# Substitutions in a minibinder against a riboflavin biosynthesis protein

The target is a riboflavin biosynthesis protein from Alphaproteobacteria, or possibly one domain of it: MKIFNSLHQINKNFKKNSITVGNFDGIHKGHQKIIKKCIKVSKKNKLNSAIVTFKPHPRYFFNKNCKSFKLTSIKTKITVMERLGADYLIFLNFNKFLSQLSPEEFIEKILVNKLNVKHLVIGYNFHFGYKRKGNIKLLKKLSQKYDYNLNIVEPVKSKNGIICNSSTIRKNLESGQYDKVKEMLGRAWQIVGKVIRGSGRGKIIGYPTANIKLKDYIIPCKGVYLTESYINGSKKNKKYYGIANIGNRPTFGGNKILLENHFFNIKKFFYGKEICINLIQFLRKEKKFVNTNKLKKQIEIDIKTAKKILKKNK

The starting minibinder has 65 residues: MDEDVEKLVKEIDTSDLSEEQLKRLRKTLSNMIFHLIVLGGDVDLNDEDDRRFLIDSALQEVKKN

A model of the two together, with the target as the first chain:
């Protein structure tokens, strides 16, 4: 898969493409259906598949105060898109220029003139408007005007008939409905971040942790998770299992939400390295403890539970 | 798209906005709907928090300029 980080990296010789455009935050089963359709159409018509996304996420552009909403890192997007078999992944800089383009201007200037679109594959957002007929009618008109094919992909529903979308996944993460999150993603939810030193409290009670700030990530239900981790860029993708606590930690500048991961059977902490952490399972909600001994006993239970789950999931 | 914009505008106290600010508000909401909903599929108009995000962000942009 070839990655473009801006439009100026794309020259006039850019061949005809099957294109899909989206934020793809989460790359949930609904997104995957769209991307797979884009790839299938490209192969059928002997074109390249181009997945167009944005950085930063357009929500940040429209509101600089936006926090705690991101589902997927750039790293996770690259990894998942490559596994799906995309030919190109194109990151557009979402800036004032792009934000001010009308739908026709975006299609003409970006998709037609710069990216040479011959098939446009988009999601049909069933839940997002009063009269979706108007949006489809506009897109069909533009496809005729600029001589490309339009493919509209229906949403994916969960087992309970709920549409897979980023907003629902965020709500399920926040509420602790983590099995629903995994169902909608078709994978464990991944956090990517740089490992920082903790306060040493975990070390004092015998369970030292590698700590990660959640930054822009949606804050999942506070509590303890079974984790599977690996160092970004490792050729062997060596996996490290553990348990993580996600919760508030007092700091000089206020409270921060941290992921504090304890690795099983190793003493390495990977300070300063970028690590990918998969949340395999939600074990329990956050608890307050009267003393250190009760905290330590609960951590022992959590580790036993996690190891039993790992043994069963073979 | 225009009907989605007007639904959001009905949720806004526009008494303090000039006609020019109202025009920019509608344009900003239309562009946000296009990039975040139509293309992005990331924002859900049936979700109150997502509607609040759109409204607050558009008001901030209009009052800033």
């Amino acid at each position: 898969m070839k990655i473009f980080n801006s439009l100026h990296q794309i020259n006039k010789n850019f061949k005809k493409n099957s294109i899909t455009v989206g934020n793809f935050d989460g790359i949930h089963k609904g997104h995957q259906k769209i991307i797979k359709k884009c790839i299938k159409v490209s192969k059928k018509n002997k074109l390249n598949s181009a997945i167009v996304t944005f950085k930063p996420h357009p929500r940040y552009f429209f509101n600089k105060n936006c926090k705690s909403f991101k589902l997927t890192s750039i790293k996770t997007k690259i990894t998942v898109m490559e596994r799906l078999g995309a030919d190109y992944l194109i990151f557009l800089n979402f800036n004032k220029f792009l934000s001010q383009l009308s739908p026709e201007e975006f299609i003409e200037k970006i998709l037609v003139n710069k990216l040479n679109v011959k098939h446009l594959v988009i999601g049909y957002n069933f839940h997002f408007g009063y009269k979706r007929k108007g949006n489809i009618k506009l897109l069909k008109k533009l496809s005729q005007k600029y001589d490309y094919n339009l493919n509209i992909v229906e949403p994916v529903k969960s087992k309970n008939g709920i549409i897979c979308n980023s907003s629902t996944i965020r709500k399920n993460l926040e509420s602790g409905q983590y099995d629903k999150v995994k169902e909608m993603l078709g994978r464990a939810w991944q956090i990517v971040g740089k490992v920082i030193r903790g306060s040493g409290r975990g070390k004092i009670i015998g369970y030292p942790t590698a700590n990660i700030k959640l930054k822009d990530y949606i804050i999942p239900c506070k509590g303890v998770y079974l984790t599977e981790s690996y160092i970004n860029g490792s050729k062997k993708n060596k996996k490290y299992y553990g348990i993580a606590n996600i919760g508030n930690r007092p700091t000089f500048g206020g409270n921060k939400i941290l992921l504090e991961n304890h690795f099983f059977n190793i003493k390495k902490f990977f300070y300063g390295k970028e690590i990918c952490i998969n949340l395999i399972q939600f074990l329990r909600k956050e608890k307050k403890f009267v003393n250190t001994n009760k905290l330590k006993k609960q951590i022992e239970i959590d580790i036993k539970t996690a190891k039993k789950i790992l043994k069963k999931n073979k | 798209m225009d009907e989605d914009v007007e639904k959001l505008v009905k949720e806004i106290d526009t008494s303090d906005l000039s006609e020019e600010q109202l025009k920019r508000l509608r344009k900003t909401l239309s562009n946000m709907i296009f990039h975040l909903i139509v293309l992005g599929g990331d924002v859900d108009l049936n979700d109150e928090d997502d509607r609040r995000f759109l409204i607050d962000s558009a008001l901030q942009e209009v009052k800033k300029n």

The site combines a hydrophobic patch, including target Val21, Phe54, Phe62, Phe94 and Phe106, with a polar region around target Asn23, His57, Arg59, Ser167, Arg170 and Lys171. Binder helix 2 covers the patch, while the following loop and helix 3 meet the polar region. All structures and binding outcomes here are computed; none is measured. Each variant is compared with the baseline, the best design so far.

## Asn31Arg + Phe53Tyr

After these substitutions, the binder is predicted to bind tighter, and both enter the baseline. On helix 3, Tyr53 keeps the ring's packing against target Arg59, Asn63 and Cys66 and adds a hydrogen bond to the Arg59 backbone. On helix 2, Arg31 trades a hydrogen bond to target Ser99 for contact with Gln100. Either could be responsible.

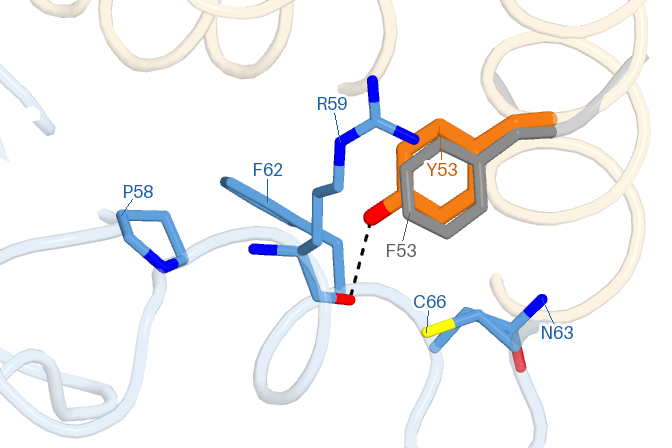
Phe53Tyr beside target Arg59, Asn63 and Cys66, with the old side chain gray, the new orange and target residues blue. Dashes in these pictures mark polar contacts in a single prediction; only those that persist from model to model count as bonds in the text.

## Asp4Tyr + Lys7Glu + Gly40Asn + Asp50His

This set is expected to make the binder far looser, and no reliable complex emerges. In the baseline, binder Asp50 pairs with target Arg59 and hydrogen-bonds to Ser167, while binder Gly40 bonds backbone to backbone with target Asn23. Losing the Asp50 charge is a plausible cause, although the loop and helix 1 changes may contribute.

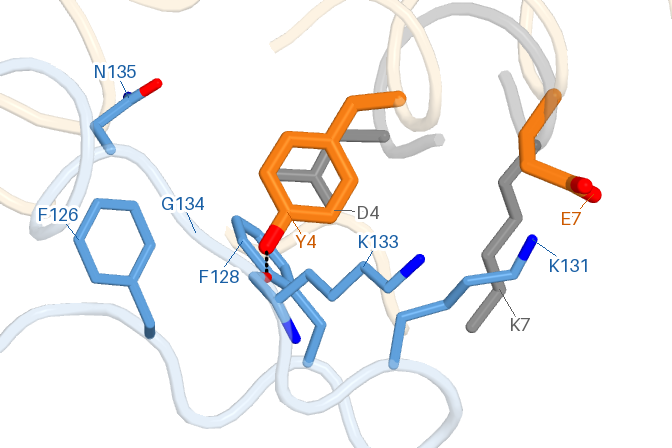
Asp4Tyr and Lys7Glu near target Phe128 and Lys131.

## Met32Leu + His35Trp + Gln60Ile

Predicted affinity rises, and all three are carried forward. On helix 2, Trp35 retains histidine's contacts with target Phe62 and Phe94 and also packs against Phe54, Leu98 and Phe106, suggesting that the larger indole fills the patch better. Binder Leu32 still meets target Phe62, and binder Ile60 only grazes target Asn63.

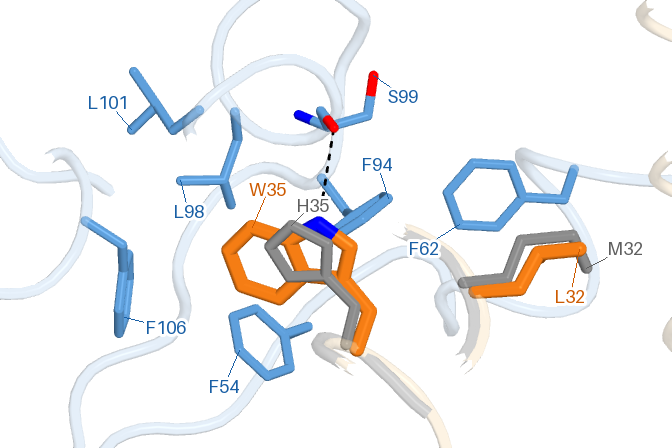
His35Trp and Met32Leu among target Phe54, Phe62, Phe94 and Phe106.

## Arg31Leu + Phe34Ser + Asp42Asn

Versus the baseline, this variant is predicted to bind far worse and cannot be placed reliably. Binder Asp42, in the loop, forms salt bridges with target Arg59 and Arg170, which neutral asparagine cannot replace. Serine also removes the binder ring lying against target Pro103 and Phe106. Both losses may matter.

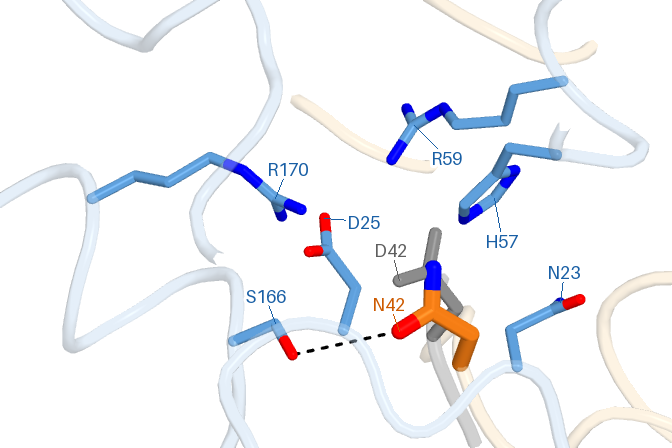
Asp42Asn beside target His57, Arg59 and Arg170.

## Leu39Phe + Val43Ala

Swapped into the baseline, this loop pair leaves predicted binding about the same and is not retained. Binder Phe39 reaches beyond target Val21 to Phe106 and Ile107, while binder position 43 stays peripheral. The added hydrophobic contact brings no evident benefit.

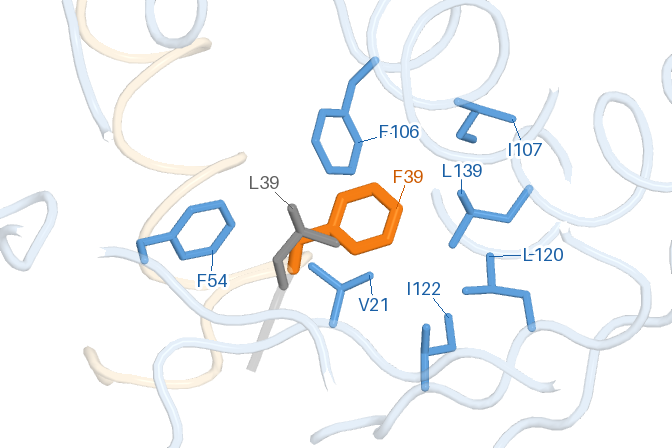
Leu39Phe near target Val21, Phe106 and Ile107.

## Ser18Thr + Glu19Pro + Val43Ala + Asp47Met

Introduced together, these substitutions produce a predicted gain in binding and join the baseline. In the loop, Met47 rests on target Ser167, which aspartate only brushed, and binder Gly40 recovers a backbone bond to target Asn23. Binder Thr18 and Pro19 make no lasting target contact. Proline may stabilize the start of helix 2, but no cause is isolated.

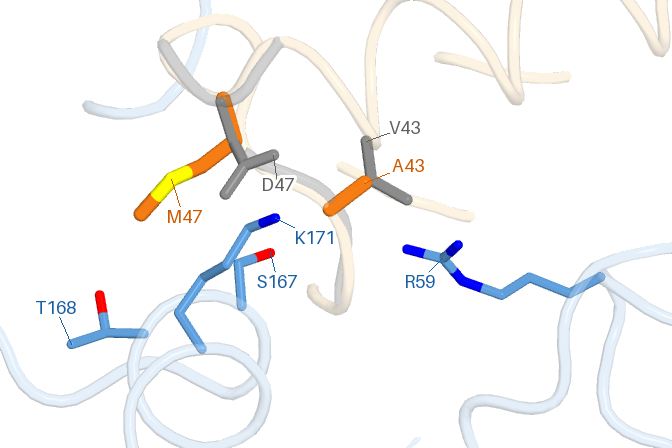
Asp47Met and Val43Ala near target Arg59, Ser167 and Lys171.

## Lys7Glu + Arg31Ala

After this pair, the binder is predicted to bind more loosely. On helix 1, Glu7 loses lysine's packing against target Tyr130, while binder position 31 remains marginal. Both substitutions make the binder more negative, so charge could matter alongside the lost contact.

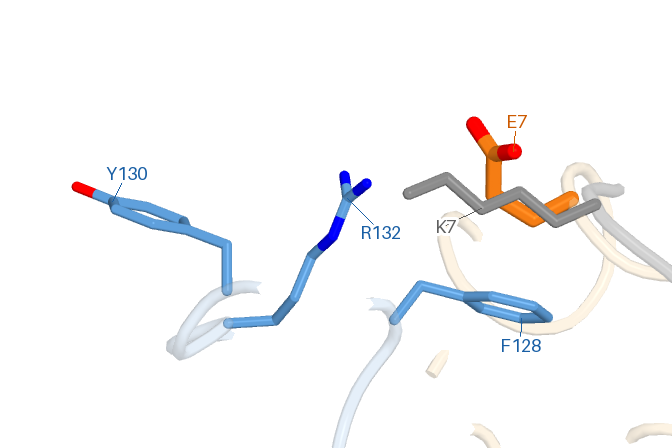
Lys7Glu near target Phe128, Tyr130 and Arg132.

## Asp4Glu + Trp35Tyr + Ile37Val

These changes are expected to yield a looser binder. Binder Tyr35 keeps most of the hydrophobic patch but loses target Phe62, and the shorter Val37 no longer reaches target Phe128. Binder Glu4 exchanges hydrogen bonds to target Tyr130 and Asn135 for one to Gly129. Several modest losses may add up.

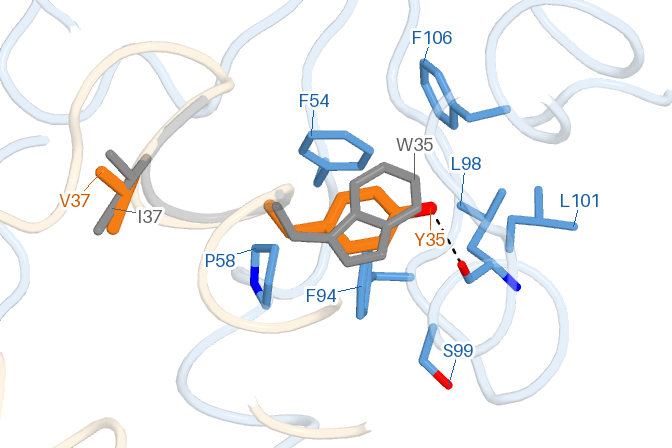
Trp35Tyr and Ile37Val with target Phe54, Phe94 and Phe106.

## Lys7Glu + Arg31Ile

Computed affinity falls. Here binder Glu7 does pack against target Phe128 and Tyr130, and binder Ile31 reaches target Phe62, so their contacts do not explain the decline. Both variants confined to positions 7 and 31 remove the same positive charges, a possible common cause.

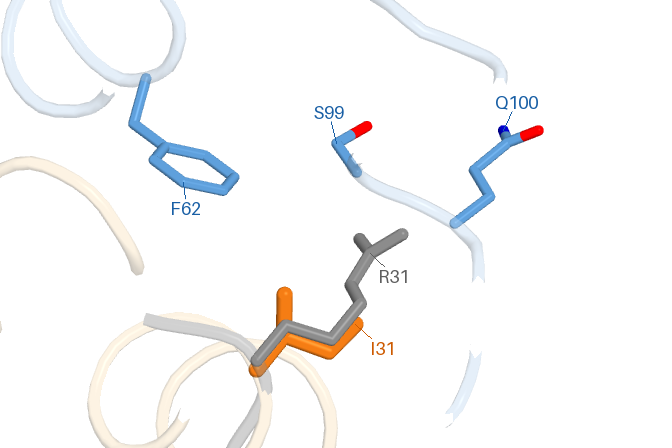
Arg31Ile near target Phe62, Ser99 and Gln100.

## Asp42Tyr + Met47Gln + Asp50Tyr

Against the baseline, this variant is expected to bind far worse, with no dependable binding mode. Bulky neutral rings replace both binder carboxylates that engage target Arg59, one of which also holds Arg170. Lost charge pairing and crowding are both plausible explanations.

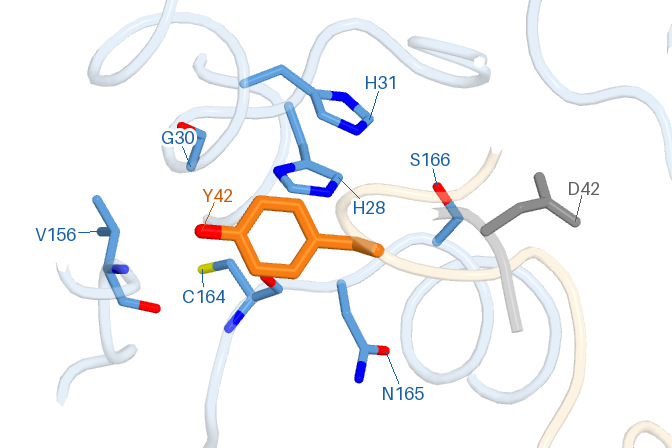
Asp42Tyr, laid onto the earlier design's pose, near target His28, His31 and Asn165.

## Asp44Thr + Leu45Met + Met47His + Arg51Met

Placed in the baseline, this set severely impairs modelled binding. In the loop, Thr44 loses aspartate's hydrogen bond to target Asn165, Met45 shifts from target Tyr130 to Phe128, and His47 adds contact with target Lys171. Binder Asp42, though unchanged, loses both salt bridges, suggesting that its neighbors help position it.

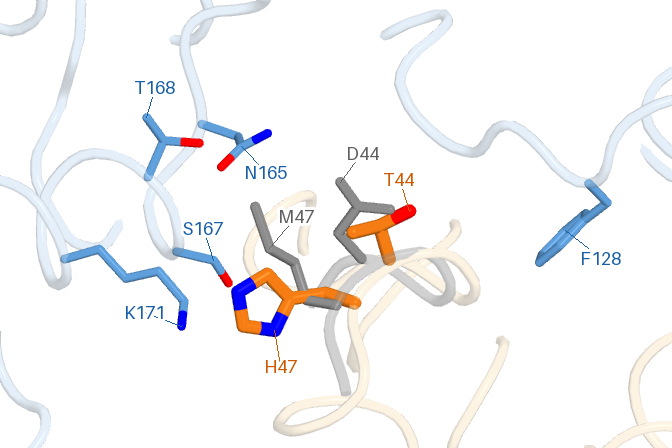
Met47His and Asp44Thr near target Asn165, Ser167 and Lys171.

## Asp4Glu + Leu39Pro + Tyr53Phe

These substitutions produce a large predicted loss in binding. Binder Phe53 lacks the hydroxyl for bonding to the target Arg59 backbone, binder Glu4 forfeits aspartate's hydrogen bonds, and binder Pro39 loses target Phe106. Proline may also distort the loop, since binder Asp42 no longer pairs with target Arg59.

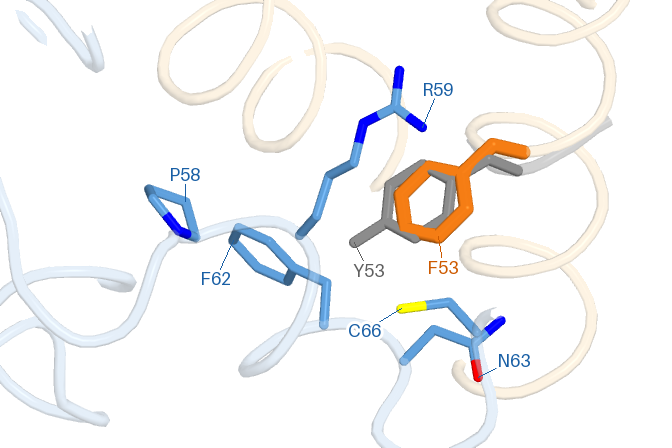
Tyr53Phe beside target Arg59, Asn63 and Cys66.

## Trp35Leu + Asp50Tyr

With this pair, the binder is predicted to bind far more loosely, and its placement becomes uncertain. Leucine probably cannot span the target phenylalanines as the indole does, and tyrosine cannot form a salt bridge with target Arg59. Both regions of the interface change at once, so the effects are inseparable.

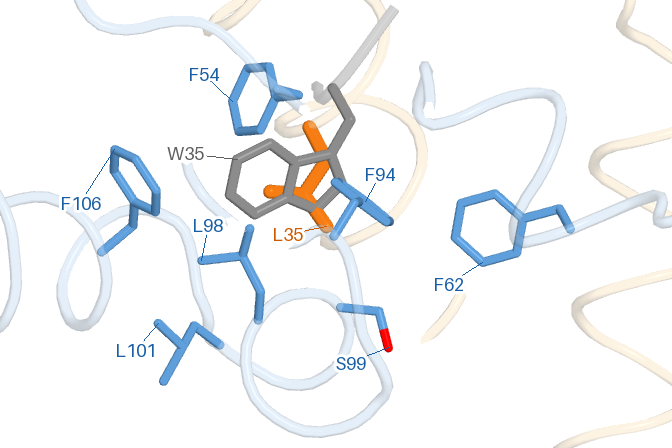
Trp35Leu among target Phe54, Phe62, Phe94 and Phe106.

## Met1Thr + Phe34Met + Val38His + Tyr53Gln

This combination is expected to make the binder neither tighter nor looser, and the baseline stands. Binder Met34 still contacts target Pro103, while binder Thr1 and His38 move from target Asn135 to Gly129 and His127, respectively. Binder Gln53 gives up some packing but hydrogen-bonds to target Arg59, perhaps preserving part of tyrosine's role.

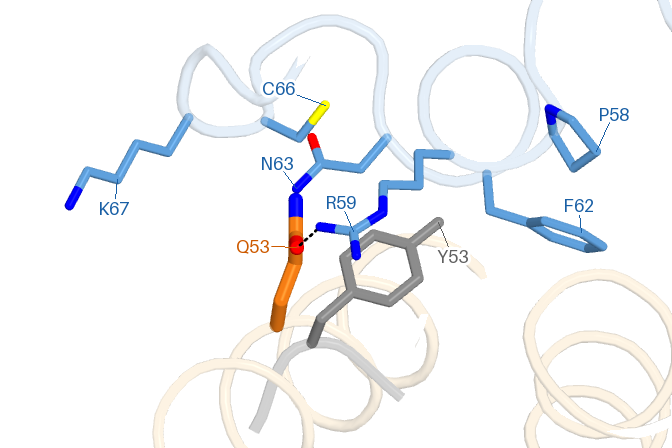
Tyr53Gln beside target Arg59, Asn63 and Cys66.

## Trp35Ile + Gly40Ser + Asn46Gln

Predicted affinity drops sharply, and no credible complex results. Isoleucine removes the binder's broad aromatic surface from the patch, and serine may restrict the loop where glycine bonds to target Asn23. Binder Asn46 only skims the target, making it a less likely cause.

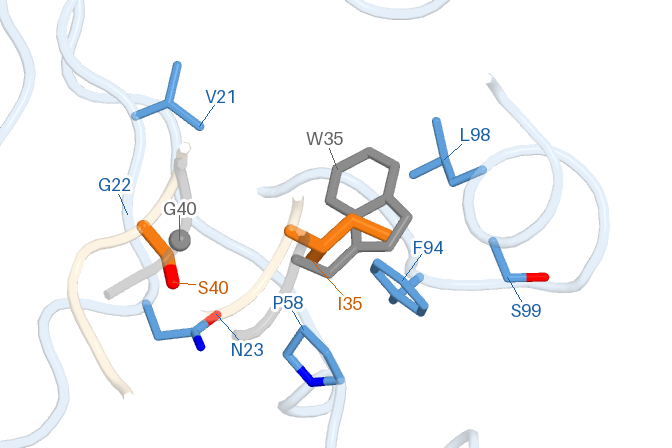
Trp35Ile and Gly40Ser near target Asn23, Phe94 and Leu98.

## Trp35Tyr + Asp42Ser + Asp44Met

Relative to the baseline, this variant is predicted to bind far worse. Binder Ser42 hydrogen-bonds to target Asn23 and His57 but forms no salt bridges, suggesting that polarity alone is insufficient there. Binder Met44 also loses the hydrogen bond to target Asn165, and binder Tyr35 again misses target Phe62.

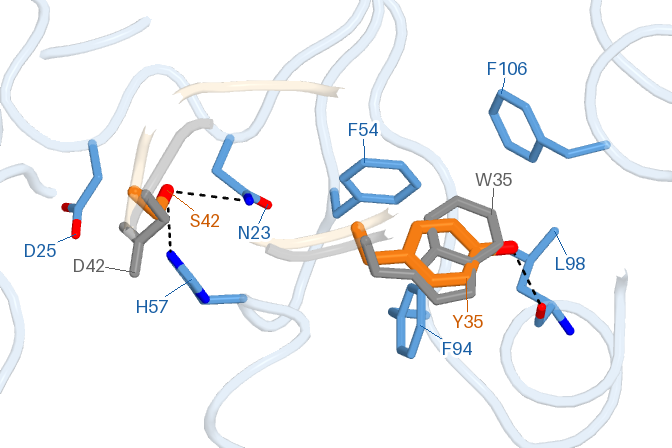
Trp35Tyr and Asp42Ser with target Asn23, His57 and Phe94.

## Thr28Gln + Val38Met + Met47Asp

Swapped into the baseline, these substitutions boost predicted binding and are retained. On helix 2, the longer Met38 adds target Phe126 to its contact with Asn135, while Gln28 only brushes target Phe62. Restored binder Asp47 forms a salt bridge with target Lys171. Since gains accompany both directions of the exchange at position 47, neither residue is established as superior.

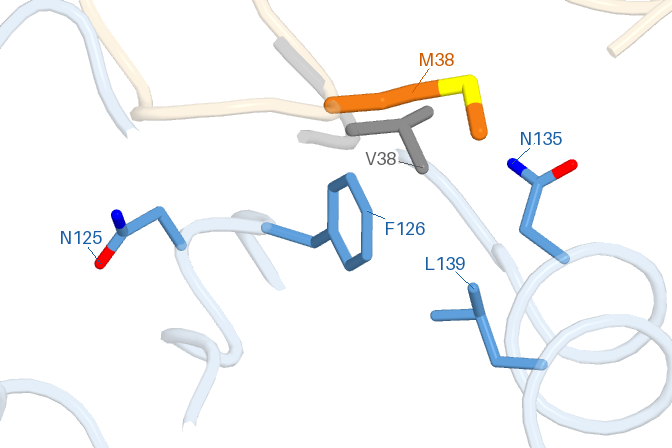
Val38Met near target Phe126 and Asn135.

## The resulting design and what the site favors

This last variant is the best overall and is predicted to bind far better than the start, with a confidently modelled interface: MDEDVEKLVKEIDTSDLTPEQLKRLRKQLSRLIFWLIMLGGDADLNDEDDRRYLIDSALIEVKKN

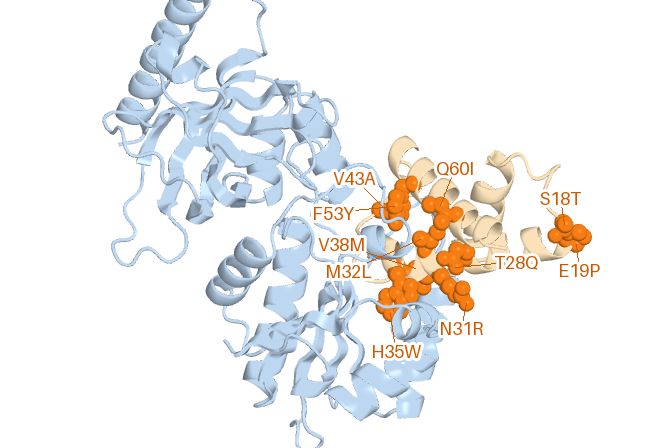
The final complex, with the target pale blue, the binder pale orange and side chains that differ from the start as orange spheres.

Because every variant combines substitutions, individual preferences remain inferences. At the hydrophobic patch, the predictions favor tryptophan at binder position 35, supported by nonpolar side chains at 32, 34, 36, 38 and 39. In the polar region, they favor binder carboxylates: Asp42 against target Arg59 and Arg170, Asp50 against target Arg59 and Ser167, and Asp44 against target Asn165. Binder position 53 appears to suit a side chain that hydrogen-bonds to target Arg59.

The predictions disfavor variants that shrink binder Trp35, neutralize those aspartates, replace Gly40, put proline at 39, or remove the positive charges at 7 and 31 together. Binder positions 38, 43 and 47 appear more accommodating, provided the tryptophan and the acidic anchors stay in place.